Target, a GIY-YIG domain-containing protein from Alphaproteobacteria: MSANKQWFVYVLINQNGDCYTGVTLDDTPDRRLAEHNGERPGGAKYTRTRGPWEVLYVENGFSERGKAQSREAQIKKDRKFKSLLKLHRV

Starting binder, a nanobody (VHH) of 125 residues: QVQLQESGGGLVQAGGSLRLSCTTSGFTFSNYTLSWFRQAPGEEREFVGAINMLFDRTDYADSVKGRFTISRDNAKNTFYLQMNSLKTEDTAVYYCAAARGYIRGYRNPDIYEYWGQGTQVTVSS

Predicted structure:
């Protein structure tokens, strides 16, 4: 039984600075991250061969899948937003 | 529409304490990273601390760690900055800010969509 599942839009980054944007339904994004890193079955071919990946951005609070997918698409084409996310300050 | 408003600023002697409040409206706390920044005259806006509700994590700038604490009251849509052991170097305008989601780079002020107007904190020696 899944409890507190919600839609996540996430952006992952690898050591080369490549980003991967995706959507998942879960209680946290951790299972999907493990799949993309090849630690569990089910990751995309692209991500499983280009790891390791870390979380750059996670967004939640979507009322339905379609809204999460629309946000995913928006982020995929927003180079300025992704460049901003990559800036790291201590 | 999203709004943030700071309160609780003022004049305090070094070694004293203040608690700032940021009252928010128009968003759900659990969907946002919430932060405090400060700015002294002629300086860049400096990260003070942040809380992310999705990962239930707080982080603080080294200069305030151990002295400042962020807390929240979800029922009141308010989060707080408890400032203890204040120093004259803490004198600044303090701003609360909000960004949707979790962002690895939450110390960067440029990622924040929403800002309060600021509240002055002055620490006298």
């Amino acid at each position: 039984m899944s409890a507190n599942k919600q839609w996540f839009v996430y952006v992952l980054i690898n050591q080369n600075g490549d980003c991967y944007t995706g959507v998942t339904l879960d209680d946290t994004p951790d299972r999907r991250l493990a799949e993309h890193n090849g630690e569990r079955p089910g990751g995309a071919k692209y991500t499983r061969t280009r790891g390791p990946w870390e979380v750059l951005y996670v967004e939640n609070g979507f009322s339905e899948r379609g809204k999460a997918q629309s946000r995913e698409a928006q982020i995929k084409k927003d180079r300025k937003f992704k460049s901003l996310l990559k800036l790291h300050r201590v | 529409q999203v709004q943030l408003q700071e309160s609780g600023g003022g004049l305090v002697q070094a070694g004293g304490s203040l608690r700032l409040s940021c009252t928010t409206s128009g968003f759900t706390f659990s969907n946002y990273t919430l932060s405090w920044f400060r700015q002294a005259p002629g300086e860049e806006r400096e990260f003070v601390g942040a809380i992310n509700m999705l990962f239930d994590r707080t982080d603080y700038a080294d200069s305030v760690k151990g002295r400042f604490t962020i807390s929240r009251d979800n029922a009141k849509n308010t989060f707080y900055l408890q400032m203890n052991s204040l120093k004259t170097e803490d004198t600044a305008v303090y701003y609360c800010a909000a960004a949707r989601g979790y962002i690895r780079g939450y110390r960067n002020p440029d990622i924040y969509e929403y800002w309060g107007q600021g509240t002055q904190v002055t620490v006298s020696s």

The site centered on a target strand running from Glu54 to Glu59. On one side lay the target's Phe8, Pro29 and loop residue Asn60; on the other, its helix bearing Phe81, Leu84, Leu85 and His88, followed by Arg89. The binder's CDR3 paired with the strand through backbone hydrogen bonds from Tyr102 and Arg104, while Leu54 and Phe55 in its CDR2 covered target Val58.

Residues are numbered sequentially along each chain, not by an antibody scheme. Every structure and outcome here reflects how a prediction model saw the interface, and none was measured in a laboratory.

## Step 1: R104Y

R104Y was strongly disfavored by the calculation. In CDR3, Arg104 had formed a salt bridge with target Glu54 and met target Leu56 through both packing and a backbone hydrogen bond. With tyrosine, the binder could not be placed reliably, suggesting that a neutral, rigid ring was a poor substitute for a long, positive side chain.

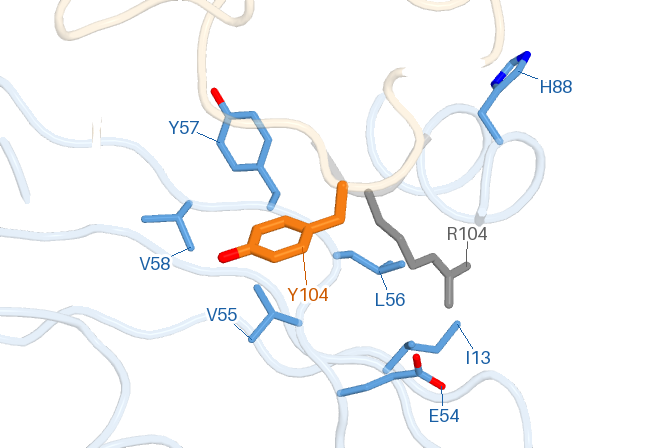
R104Y near target Glu54 and Leu56, with the old side chain in gray, the new one in orange and target residues in blue. The close-ups each come from a single predicted structure, whose polar contacts are dashed; a bond that most other predictions lack is treated as absent in the text.

## Step 2: I103W

With I103W, computed binding went up sharply, and this variant became the incumbent. Ile103 in CDR3 had rested against target Tyr57 and Leu85. Tryptophan kept both and reached target Phe81 and Leu84, while binder Tyr102 gained packing on target Val58. The broad indole ring probably filled the hydrophobic space between strand and helix more completely.

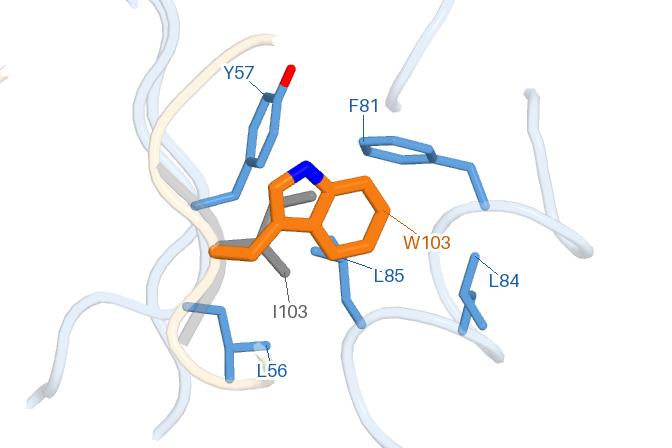
I103W among target Tyr57, Phe81, Leu84 and Leu85.

## Step 3: L54I+F55Y+W103I+R107S

L54I+F55Y+W103I+R107S left computed binding about level, so the incumbent stayed. Returning to Ile103 gave up target Phe81 and Leu84, and binder Tyr55 kept target Pro29 but lost Val58. In exchange, binder Ile54 added target Asn60, and Ser107 hydrogen-bonded to the backbone of target Val90. The other mutations apparently offset the loss of tryptophan, though their shares could not be separated.

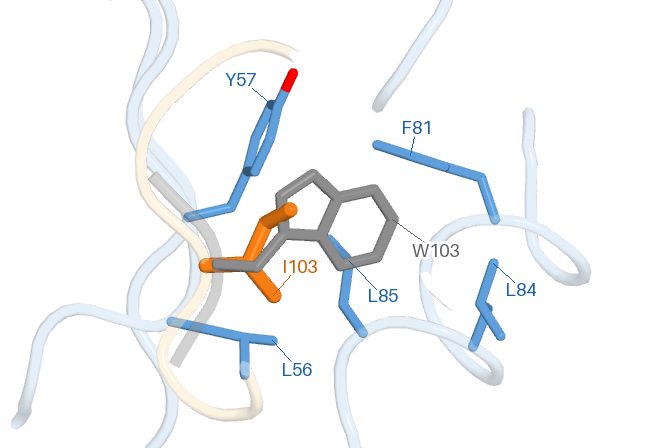
The W103I mutation beside target Tyr57, Phe81, Leu84 and Leu85.

## Step 4: G101K

Computed binding fell steeply with G101K. Gly101 in CDR3 had only grazed target Tyr57, Val58 and Glu59, yet the lysine variant gave no dependable binding arrangement. A residue with little contact can still matter: lacking a side chain, glycine may have let the loop lie close to the strand.

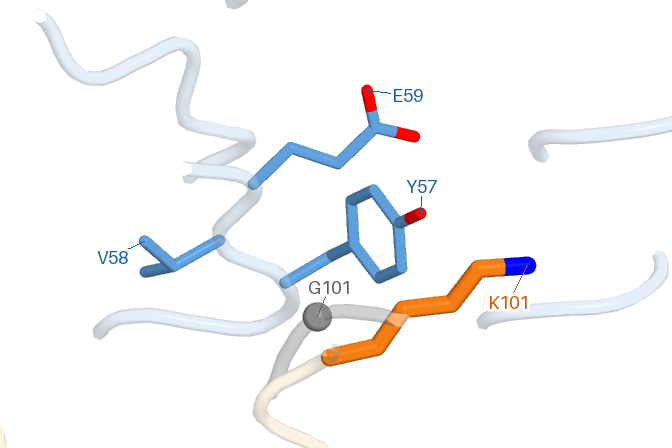
G101K facing target Tyr57, Val58 and Glu59.

## Step 5: G101V

G101V was heavily disfavored by the calculation. The glycine's light contact with the target strand again gave way to an uncertain placement. Valine is short and neutral, so lysine's length and charge were unlikely to be the whole problem.

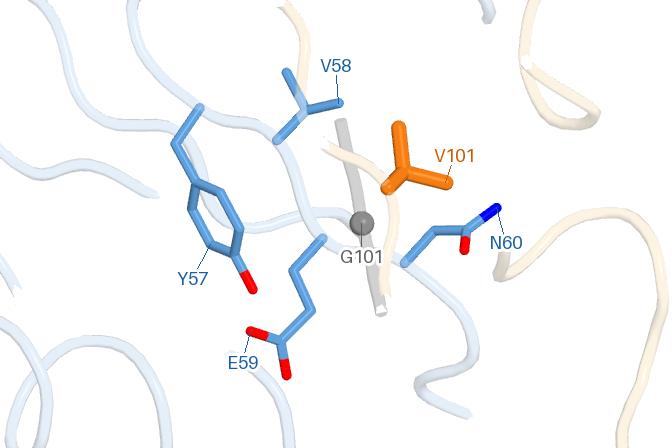
G101V alongside target Tyr57 through Asn60.

## Step 6: Y102V

Y102V sent computed binding far down. Valine preserved this CDR3 position's backbone hydrogen bond to target Val58, but the ring's packing on target Val55 and Val58 vanished, and binder Ile111 left target Leu84. Backbone pairing seemed to need the support of a side chain large enough to cover the strand.

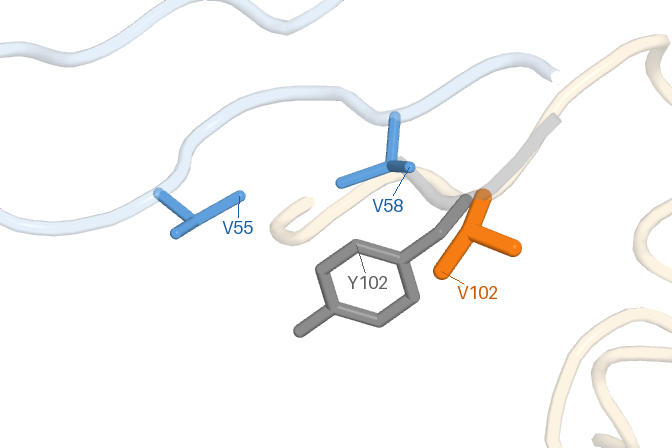
Y102V next to target Val55 and Val58.

## Step 7: N31T

The calculation favored N31T, which joined Trp103 in the incumbent. At this CDR1 position, asparagine and threonine both packed against target Asn60, so the contacts did not explain the gain.

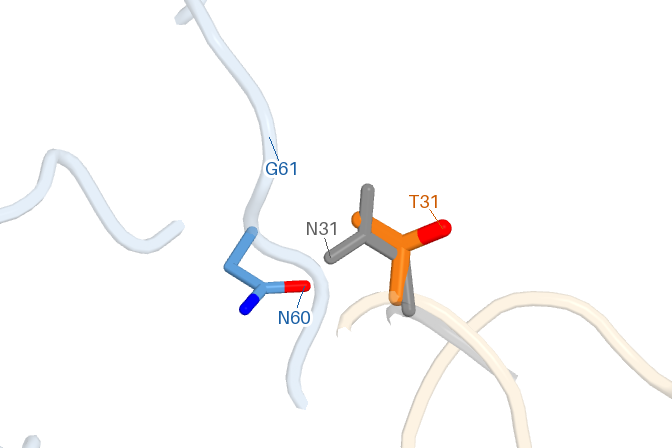
N31T near target Asn60 and Gly61.

## Step 8: S30T+F55V+G101S+R107G

With S30T+F55V+G101S+R107G, computed binding dropped a long way. Binder Ser30 had brushed target Asn60, binder Phe55 had covered target Pro29 and Val58, and Arg107 had leaned on target Val90. Afterward, no trustworthy complex emerged. Losing Gly101 was a plausible cause given the earlier steps, but serine was not tested alone.

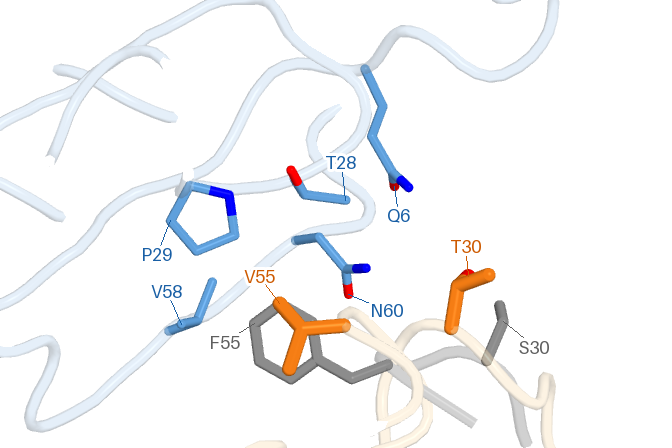
F55V and S30T with target Pro29, Val58 and Asn60.

## Step 9: D110W

D110W was disfavored by the calculation. Asp110 in CDR3 had made only glancing contact with target Leu84 and Arg89. Tryptophan packed against target His88, but binder Asn108 lost its packing on target Arg89, and Ile111 lost target Leu84. The bulky ring appeared to win its contact at its neighbors' expense.

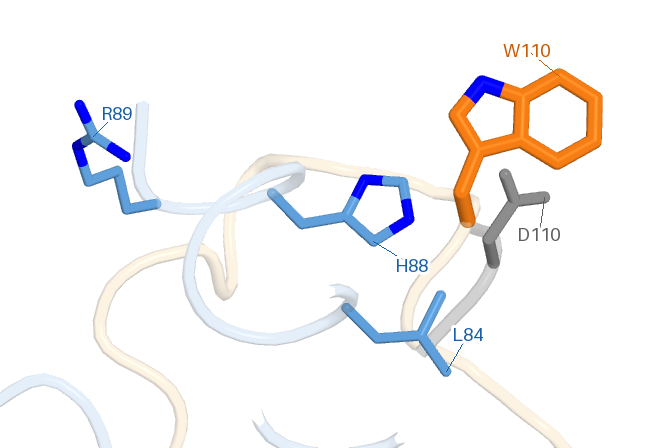
D110W beside target Leu84, His88 and Arg89.

## Step 10: T31Q

T31Q made little difference to computed binding, and the incumbent kept Thr31. Glutamine retained the contact with target Asn60 and extended to Gly61, but touching more of this loop brought no evident benefit.

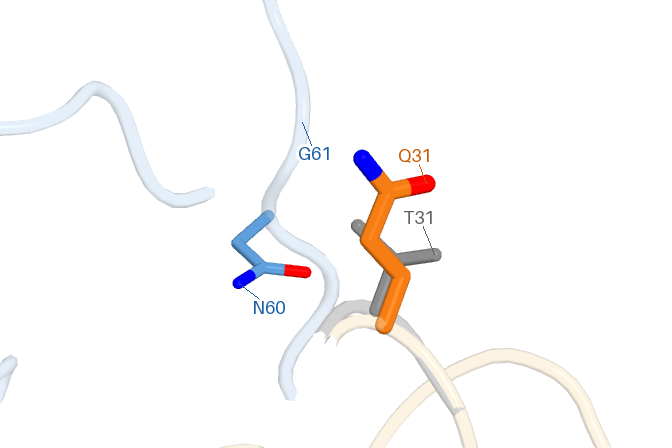
T31Q at target Asn60 and Gly61.

## Step 11: G101I

Under G101I, computed binding went down severely. Where glycine had skimmed target Tyr57 through Glu59, isoleucine left the model unsure how the binder sat. Together with lysine and valine, it pointed to a lack of room, or to a backbone shape that glycine adopts most easily.

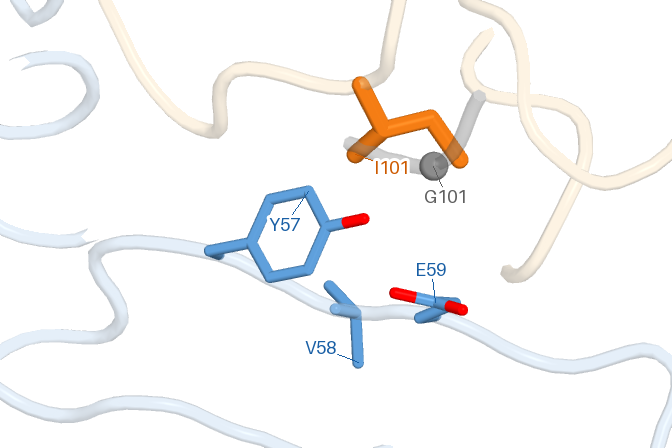
G101I opposite target Tyr57, Val58 and Glu59.

## Step 12: T31N+W103I+R107S+D110E

T31N+W103I+R107S+D110E was disfavored by a wide margin in the calculation. Ile103 again failed to reach target Phe81 and Leu84, while Ser107 and Glu110 made only faint contacts. Binder Asn31 still met target Asn60, but binder Leu54 no longer did, and Tyr102 lost its packing on target Val58. Undoing both favored mutations probably explained much of the decline, and Ser107 lacked the hydrogen bond it had made in step 3.

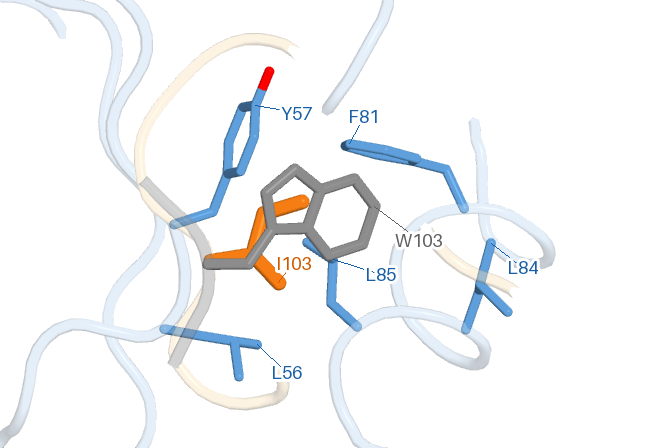
W103I surrounded by target Tyr57, Phe81, Leu84 and Leu85.

## Step 13: S30N+T31P+L54I+R100E

After S30N+T31P+L54I+R100E, computed binding was far lower. Arg100 in CDR3 had formed a salt bridge with target Glu59 and a hydrogen bond to the backbone of target Asn60; glutamate held no lasting contact. Binder Asn30 and Pro31 only skirted that Asn60, and binder Ile54 traded it for target Phe8 and Pro29. The whole binder shifted, losing packing on target Glu54, Leu84 and Arg89. Repulsion between the glutamates was a likely contributor, though this step did not isolate it.

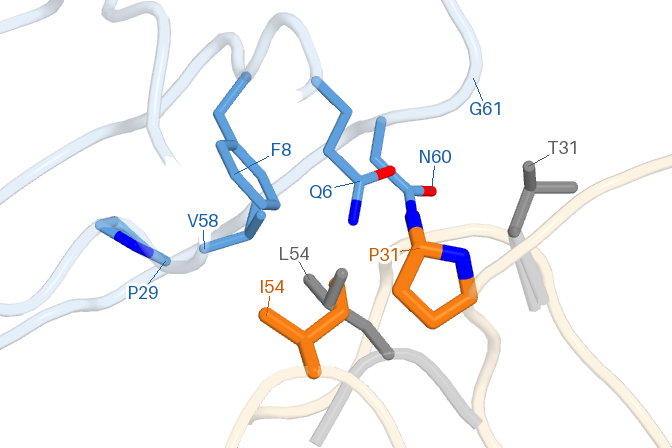
L54I and T31P with target Phe8, Pro29, Val58 and Asn60.

## Step 14: I111L

I111L drove computed binding down sharply. Ile111 in CDR3 had contacted target Leu84, and leucine added target Phe81 and Leu85. However, Trp103 lost target Phe81 and Leu84, while Arg100 lost its hydrogen bond to target Asn60 and came near the like charge of target Arg71. Leucine may have competed with tryptophan for the helix, a cost that new contacts with target His88 and Arg89 did not repay.

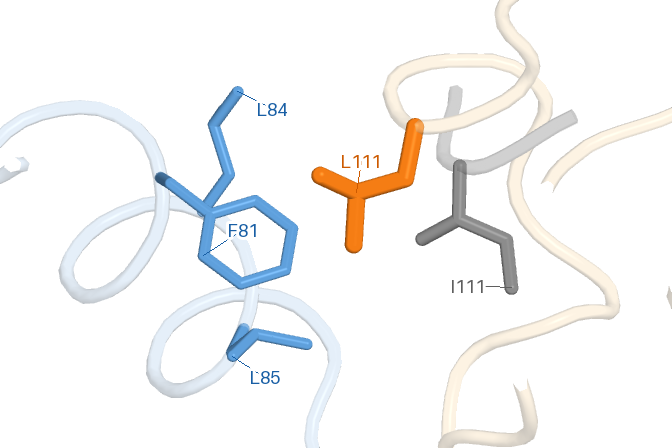
I111L against target Phe81, Leu84 and Leu85.

## Step 15: T31N+L54I+F55L+N108S

T31N+L54I+F55L+N108S was favored by the calculation and became the incumbent. In CDR2, Ile54 added target Phe8 and Leu55 added target Val55, each keeping its earlier partners. Binder Asn31 stayed on target Asn60. Ser108 exchanged packing on target Arg89 for packing and a hydrogen bond with target His88, which binder Asp110 and Ile111 now also contacted. Trp103 and Ile111 let go of target Leu84, and Arg104 moved its packing from target Glu54 to Arg89. The gain belonged to the set, since none of these mutations was made alone.

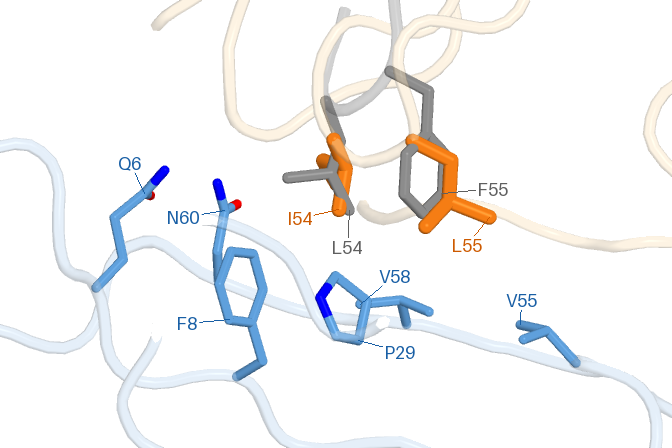
L54I and F55L near target Phe8, Pro29, Val55 and Val58.

## Step 16: I54F

With I54F, computed binding was essentially unchanged, and the incumbent kept isoleucine. The larger CDR2 side chain added target Gln6 and Asp27, but binder Asn31 lost target Asn60 and binder Leu55 lost target Val55. Gains and losses may have cancelled.

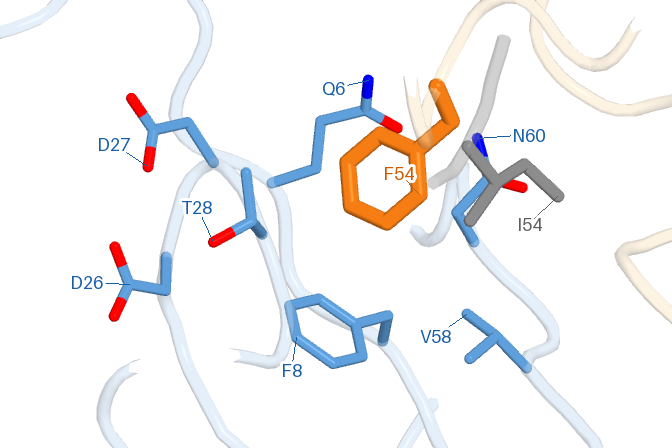
I54F among target Gln6, Phe8, Asp27, Val58 and Asn60.

## The final design and what the target wants

The best design was the variant from step 15: QVQLQESGGGLVQAGGSLRLSCTTSGFTFSNYTLSWFRQAPGEEREFVGAINMILDRTDYADSVKGRFTISRDNAKNTFYLQMNSLKTEDTAVYYCAAARGYWRGYRSPDIYEYWGQGTQVTVSS

It differed from the start by L54I+F55L+I103W+N108S, position 31 having returned to asparagine. The calculation strongly favored it over the start, and its interface was predicted with confidence.

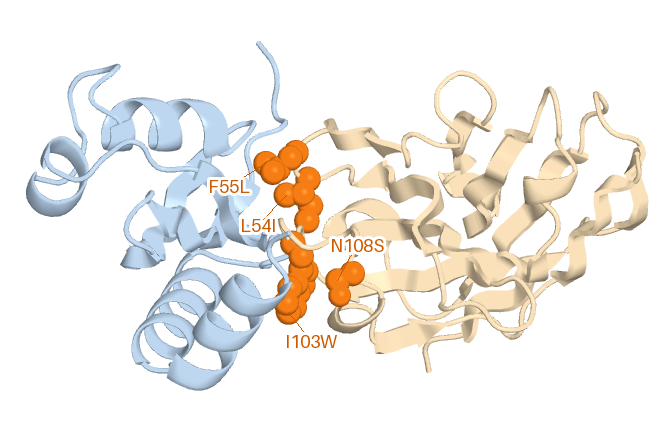
The whole final complex, with the target in pale blue, the binder in pale orange and side chains that differ from the start as orange spheres.

The predictions favored a CDR3 laid closely along the target strand, with binder positions 100 to 104 carrying the interface. They preferred a positive side chain at 100 facing target Glu59, glycine at 101, tyrosine's ring at 102 over target Val55 and Val58, tryptophan at 103 between strand and helix, and arginine at 104 against target Leu56. Around this core, they favored aliphatic residues at binder positions 54 and 55 in combination with a small hydrogen-bonding residue at 108 beside target His88. Binder position 31 accepted several neutral polar side chains.

The predictions argued against adding a side chain at 101, shrinking 102, or placing tyrosine at 104, tryptophan at 110 or leucine at 111, and probably against a negative charge at 100. Extra contact at a single position brought no predicted benefit when its neighbors lost theirs.